Fitting a minibinder to sigma-70

The surface this binder covers is mostly helical, with hydrophobic patches bordered by charged side chains. It belongs to RNA polymerase subunit sigma-70 from an unclassified Oleiphilus, and the sequence may represent just one domain. All structures and binding outcomes here come from a model's predictions, and none is measured in the lab.

The target: MEHFLKEVEQRAFRMTQFATRNEADALDIVQEAMIKLVNKYSNKPLADLRPLFFRILENSILDWHRKEQLKKKIFFWRIDESDAESEVEMADLSADPLNLLDSEKLGEHLLKVIEQLPVKQQQCFLLRTWEGLSVRETAEVMKINENSVKSHYFRAMEKLRSSKAQLQ

The starting binder, 83 residues in three helices: SDLYSRFYRLAAKEGAGEATEEDRAEYKEVLEQGKEYLRSNKAESPKRFAQELALFYRIFMGQPSLDEDSMEKAAAEFRRLRQ

The predicted pose of the binder on its target:
């Protein structure tokens, strides 16, 4: 248990912080997920802890998103007019193509691409790529079928691949 | 390391209803230390996550297609190189 929690805590915090964009809530979510794992699944084999932990974490992230949406509805205030779409302008990339390979600028662009993904595509991407969960394990964590996991993962990867054209 | 052992012991005691008042005081301290550890060890800033995304992207763009094998190879190589 202790070695498992040490292994995943930092990545779980990063994933949750990325998904919520709220450091304080992400700290609470990760800590509560670790507490739940200890209290409900301490007798489980080590091989089962990773999918169980990410199931707890995924449920908490989705619950957080639902509560955030409810808060907006309780205010009865619509903020969609303030969220006017703006196009990403690529016109200033007149420099050598090697400037597009700057790791810092590339990474910041990709971060925005991931942030704009639908939640299920974003979560499939992180669980499959970062945590190395199988299609089956990811389906169990997210409570969706395996074909949906494959489709969401493919769409996330397709979005990432197409983002090279936007940089050019 | 001692922080995770204390966390596990105290979380288990609290969940079982076996925590004393002294255990609960230590548990509160351990929970706060755990949060501070995450804050202070977050070279996990958005910058570090963005660097890992750039690493993954370069591996991924080296693949010939978007088939399942190519996506899985890119992800596995990324996890291997990340650690």
């Amino acid at each position: 248990m202790e070695h498992f929690l040490k292994e995943v805590e930092q990545r779980a915090f990063r994933m949750t912080q990325f998904a919520t964009r709220n450091e304080a809530d992400a700290l609470d979510i990760v800590q509560e997920a670790m507490i739940k794992l200890v209290n409900k699944y301490s007798n489980k084999p080590l091989a089962d802890l990773r999918p169980l932990f990410f199931r707890i974490l995924e449920n908490s992230i989705l619950d957080w998103h639902r509560k955030e949406q409810l808060k907006k509805k309780i205010f009865f205030w619509r903020i969609d007019e303030s969220d006017a779409e703006s196009e990403v302008e690529m016109a200033d990339l007149s420099a050598d193509p090697l400037n597009l390979l700057d790791s810092e600028k590339l990474g910041e662009h990709l971060l925005k691409v991931i942030e704009q993904l639908p939640v299920k595509q974003q979560q499939c991407f992180l669980l499959r790529t970062w945590e190395g969960l199988s299609v089956r394990e990811t389906a169990e964590v997210m409570k969706i079928n395996e074909n949906s996991v494959k489709s969401h993962y493919f769409r996330a990867m397709e979005k990432l691949r197409s983002s090279k054209a936007q940089l050019q | 390391s001692d922080l995770y052992s204390r966390f596990y012991r105290l979380a288990a005691k609290e969940g079982a209803g076996e925590a004393t008042e002294e255990d609960r005081a230590e548990y509160k301290e351990v929970l706060e230390q755990g949060k501070e550890y995450l804050r202070s060890n977050k070279a996990e800033s958005p910058k570090r996550f963005a660097q890992e995304l750039a690493l993954f992207y370069r591996i991924f763009m080296g693949q010939p297609s978007l088939d399942e094998d190519s996506m899985e190879k890119a992800a596995a190589e990324f996890r291997r190189l990340r650690q």

Each round applies its swaps to the running best, which is replaced only by a design that comes out ahead.

1. What does Met61Gln/Leu66Arg do to the starting design? The prediction hardly moves. At the end of helix 2, Gln61 only grazes target Arg161, where methionine lay against Arg161 and Lys164. In the following loop, Arg66 gives up leucine's contacts with target Phe154, Met157 and Glu158 and puts its positive charge near Arg161. The contacts don't explain why this is tolerated.

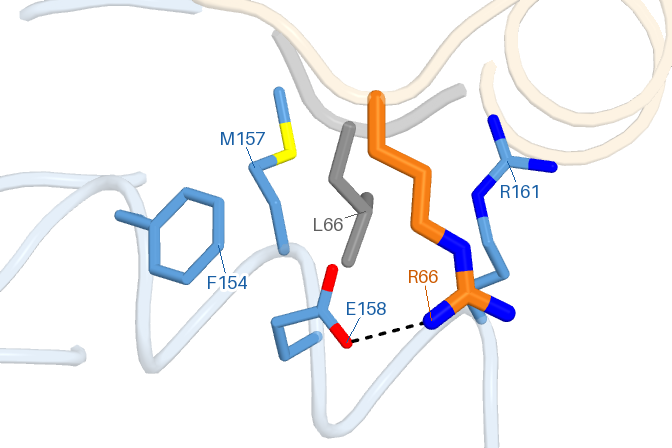
Leu66Arg beside target Phe154, Met157, Glu158 and Arg161, with the old side chain gray, the new one orange and the target's residues blue. Here and below, any dashes link polar atoms that lie close in one sampled model; a bond that most other predictions lack is treated as absent in the text.

2. How does Phe60Met/Arg79Glu fare? It comes out level in the prediction. Met60, in helix 2, stays hydrophobic, keeps target Met157 and Arg161, and adds Leu160. In helix 3, Glu79 loses arginine's hydrogen bonds to the backbone of target Arg128 and Thr129, with no evident net cost.

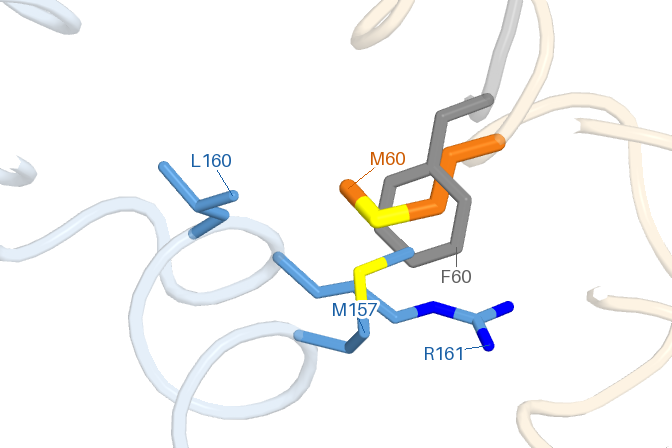
Phe60Met with target Met157, Leu160 and Arg161.

3. Does Tyr8Asp/Glu72Asp shift anything? By the model, binding is about as likely as before. Asp8, in helix 1, loses the ring's contact with target Val38 and sits near the like-charged Glu2. In helix 3, the shorter Asp72 preserves the salt bridge to target Arg128.

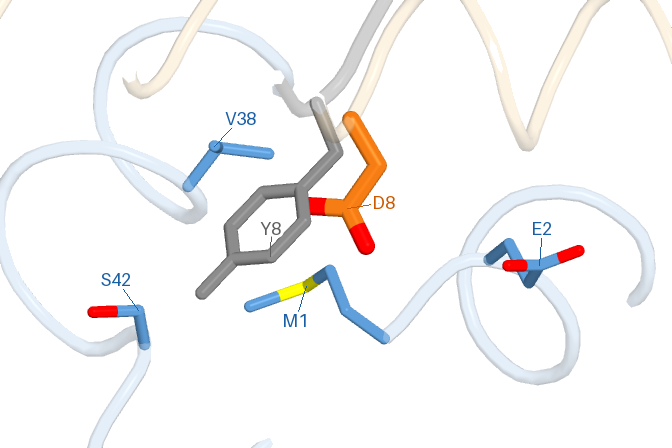
Tyr8Asp with target Met1, Glu2, Val38 and Ser42.

4. What about Tyr27Lys/Phe60Glu, both in helix 2? The predicted effect is negative. Lys27 loses tyrosine's faint contact with target Ile35. Glu60 still meets target Met157 and gains a salt bridge to Arg161. Since methionine was tolerated here, a charge beside Met157 may cost more than the bridge repays, though Lys27 could also be responsible.

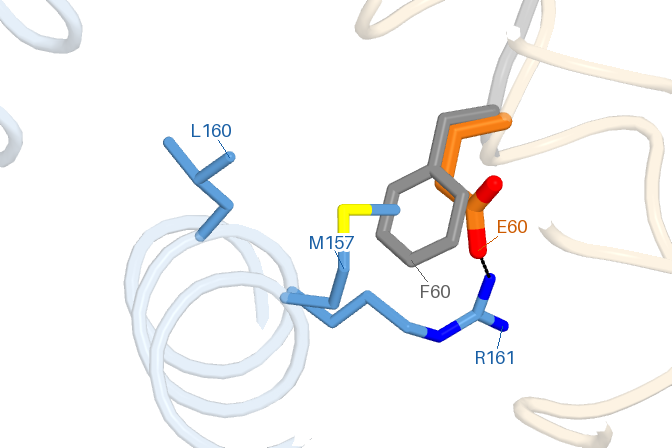
Phe60Glu with target Met157, Leu160 and Arg161.

5. Where does Ala12Leu/Asn41Gln land? It comes out ahead in the prediction and becomes the running best. In helix 1, alanine only skimmed target Val38 and Asn39, whereas Leu12 rests against Val38. Position 41, in helix 2, brushes target Gln10 before and after. Fuller hydrophobic contact is a plausible cause, but neither swap is tested alone.

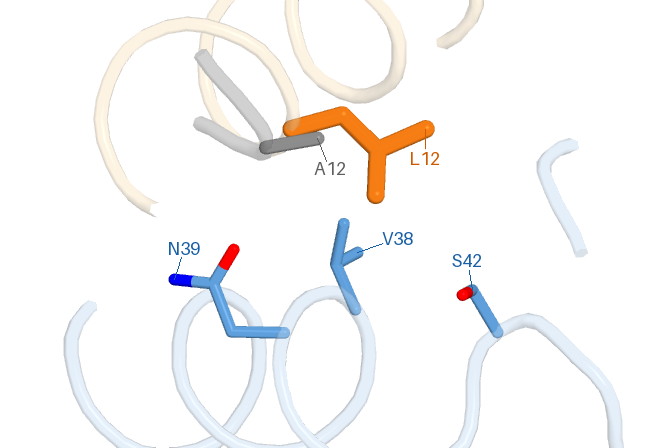
Ala12Leu with target Val38, Asn39 and Ser42.

6. What happens with Ala50His/Leu53Phe in helix 2? This design is less likely to bind, by the model. Alanine lay against target Gly107, and His50 also reaches Glu104 and Glu108. Leucine nestled among target Leu110, Leu111, Ile114, Phe125 and Trp130, while Phe53 trades Phe125 for Phe18. Binder Phe49 also loses target Leu126, suggesting that one or both larger side chains disturb a snug fit.

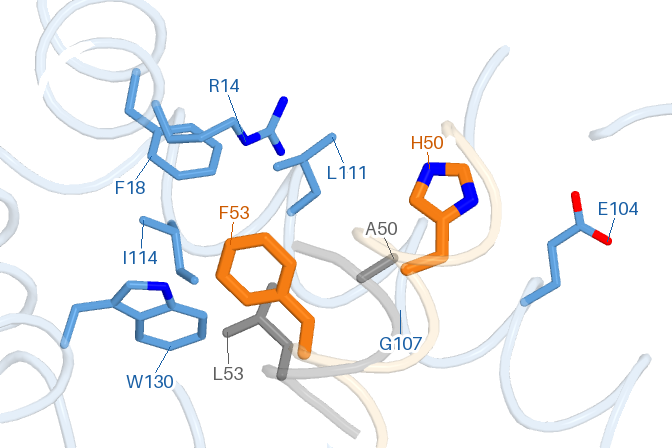
Leu53Phe and Ala50His with target Arg14, Phe18, Glu104, Gly107, Leu111, Ile114 and Trp130.

7. Does Gly34Asp/Met61Gln make a difference? The predicted effect is neutral. In helix 2, where glycine had no stable contact, Asp34 hydrogen-bonds to target Gln31 but approaches the negative Glu9, which may cancel the benefit. Gln61 keeps methionine's contact with target Arg161 and adds a hydrogen bond to it.

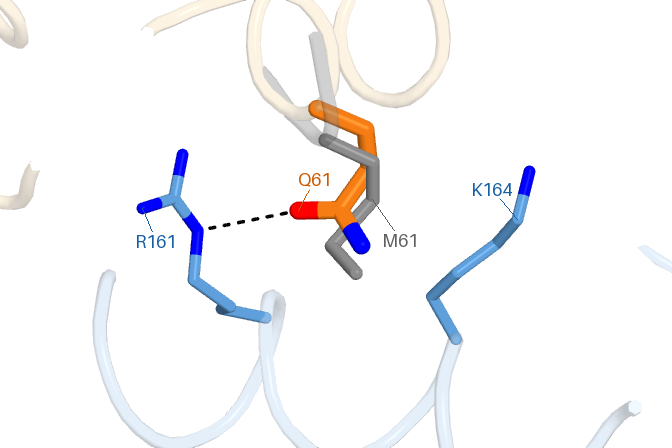
Met61Gln with target Arg161 and Lys164.

8. How does Leu38Arg/Pro46Gly play out in helix 2? The predicted effect is positive, and this is the new running best. Leucine touched target Glu9, Gln10, Phe13 and Leu27. Arg38 keeps Glu9 and Leu27 and forms a salt bridge with Glu9. Position 46 goes from grazing target Leu111 to grazing Arg14, and binder Glu52 loses its bridge to Arg14. The new charge pair may help, as may removing a proline from a helix, and the two cannot be separated.

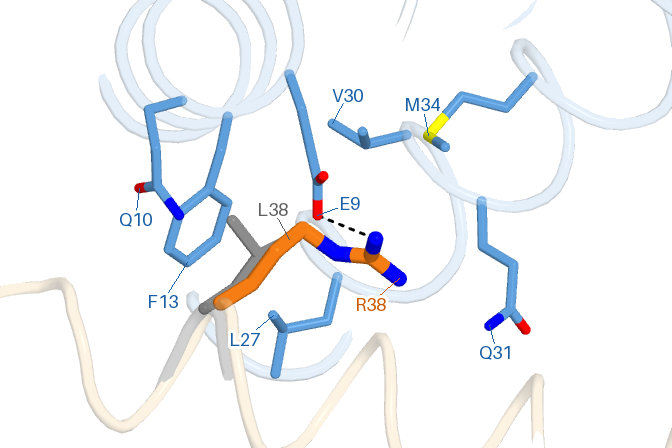
Leu38Arg with target Glu9, Gln10, Phe13, Leu27, Val30, Gln31 and Met34.

9. And Glu68Ile/Phe78Gly, in helix 3? The pair falls behind in the prediction. Ile68 loses glutamate's light contacts with target Val135 and Lys150. Gly78 removes a ring that lay against target Thr129 and Trp130, and binder Leu66 loses much of its packing too. The missing ring and glycine's tendency to loosen helices are likely causes, though Ile68 may contribute.

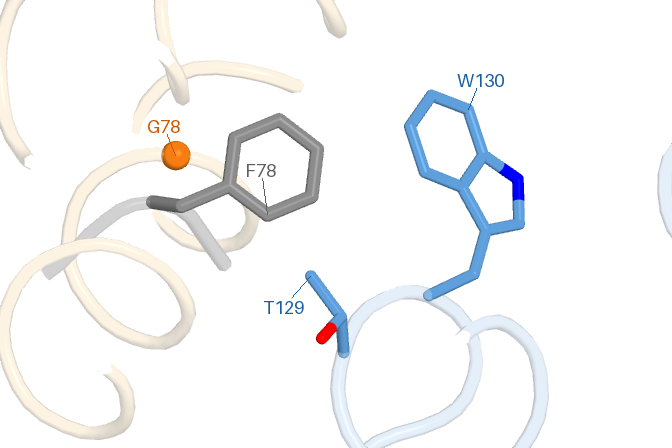
Phe78Gly with target Thr129 and Trp130.

10. What comes of Met61Gln/Ser65Gly? The model finds little to choose between this and the running best. Gln61 exchanges packing against target Arg161 and Lys164 for a hydrogen bond to Arg161 and contact with Leu167. In the loop, Gly65 bonds to Arg161 through its backbone, where serine made only slight contact.

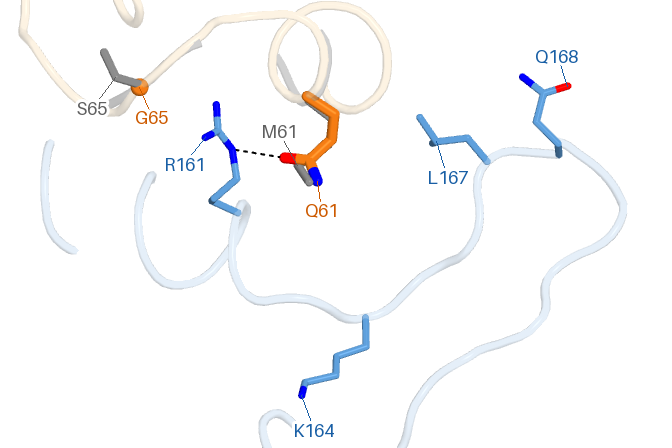
Met61Gln and Ser65Gly with target Arg161, Lys164, Leu167 and Gln168.

11. Is Gly34Asp/Glu52Gln any different from the running best? Predicted binding stays about the same. Asp34 again combines a hydrogen bond to target Gln31 with a like charge near Glu9. In helix 2, Gln52 retains glutamate's packing and hydrogen bond with target Trp130, an interaction that needs no charge.

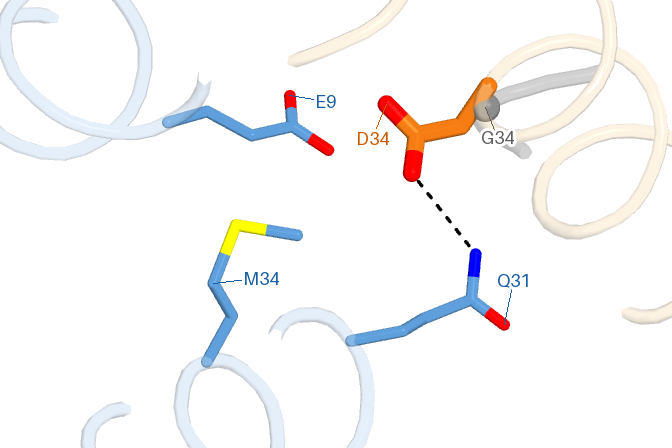
Gly34Asp with target Glu9, Gln31 and Met34.

12. What does Glu52Gln/Met61Gln bring? The prediction is essentially a tie. Gln52 holds target Trp130 as before, while Gln61 lets go of target Lys164 and hydrogen-bonds to Arg161. Both new side chains are close in length to the old ones, which may make them easy to accommodate.

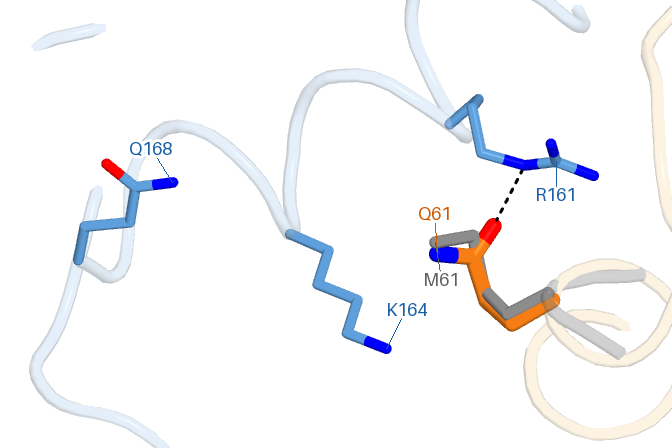
Met61Gln with target Arg161, Lys164 and Gln168.

13. How about Glu29Ala/Met61Gln? It comes out neither ahead nor behind in the prediction. Position 29, in helix 2, has no lasting contact with the target in either form. Gln61 again hydrogen-bonds to target Arg161 and loses Lys164, so this looks like an even trade.

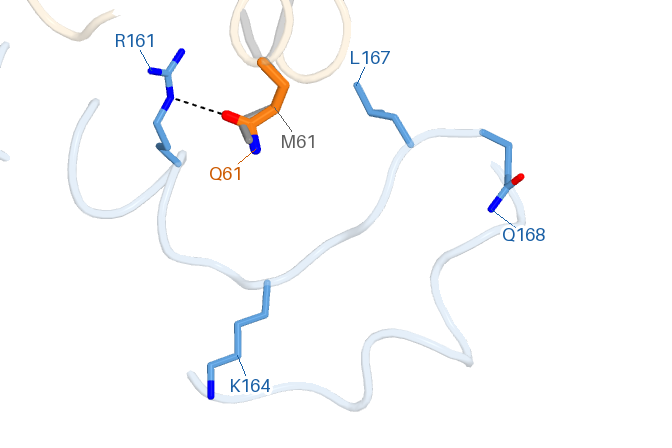
Met61Gln with target Arg161, Lys164, Leu167 and Gln168.

14. Does Gly15His/Gln63Leu alter the picture? By the model, the chance of binding barely changes. His15, in helix 1, leans on target Asn39, which glycine scarcely reached. Loop position 63 only brushes target Arg161, whether polar or hydrophobic. Both probably lie too near the rim to matter much.

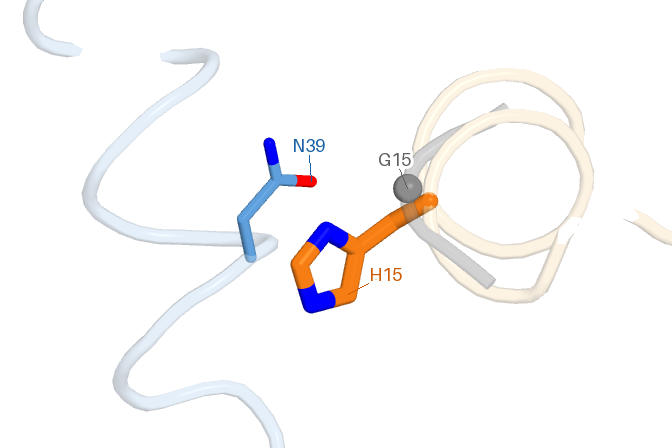
Gly15His with target Asn39.

15. What follows from Ser5Ala/Glu68Asp? The predicted effect is negligible. Ala5, in helix 1, is as loosely in touch with target Glu2 as serine was. Asp68 keeps its negative charge and faint contact with target Lys150 but no longer reaches Val135. There is little interface here to lose.

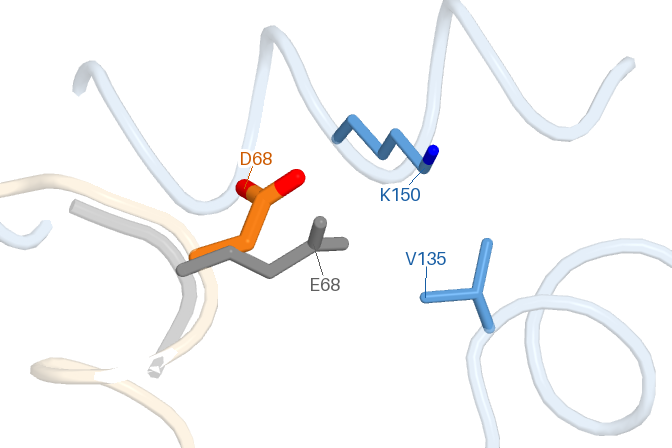
Glu68Asp with target Val135 and Lys150.

16. Where does Tyr4Thr/Arg58Lys leave things? About even, in the prediction. In helix 1, the smaller Thr4 keeps target Glu2 and Lys6 but loses Leu5 and the hydrogen bond to Glu9, a loss whose mildness the contacts don't explain. Lys58, in helix 2, preserves arginine's hydrogen bond to target Ser103.

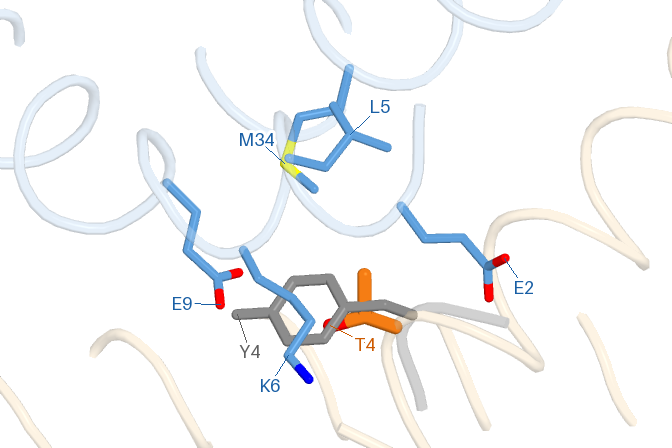
Tyr4Thr with target Glu2, Leu5, Lys6, Glu9 and Met34.

The overall best is the design from round 8, carrying Ala12Leu/Leu38Arg/Asn41Gln/Pro46Gly. It comes out ahead of the start, and its interface is predicted with confidence.

Its sequence: SDLYSRFYRLALKEGAGEATEEDRAEYKEVLEQGKEYRRSQKAESGKRFAQELALFYRIFMGQPSLDEDSMEKAAAEFRRLRQ

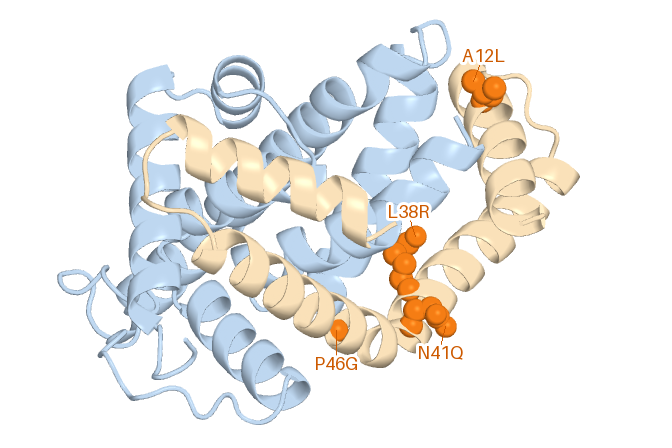
The final complex, with the target pale blue, the binder pale orange and the side chains that differ from the start as orange spheres.

So what does this target want? The predictions favor hydrophobic side chains over its nonpolar patches. Binder Phe49, Leu53 and Phe56 cover the area around target Leu111, Phe125 and Trp130, with a small Ala50 facing Gly107. Binder Phe60 and Met71 meet target Met157, and Phe78 lies against Trp130. Binder Phe7, Ala11 and Leu12 cover target Met34, Ile35 and Val38. Several of these positions are never varied, so their importance is inferred from contacts alone.

Around those patches, the favored design pairs opposite charges: binder Arg38, Lys35, Lys42 and Glu72 with target Glu9, Asp28, Glu23 and Arg128, respectively. There is latitude for methionine at binder position 60, glutamine at 52 and 61, and aspartate at 72.

With the caveat that every swap came paired with another, the predictions argue against enlarging binder positions 50 and 53 together, putting glutamate at 60, or reducing 78 to glycine. A new hydrogen bond or salt bridge does not by itself promise better predicted binding.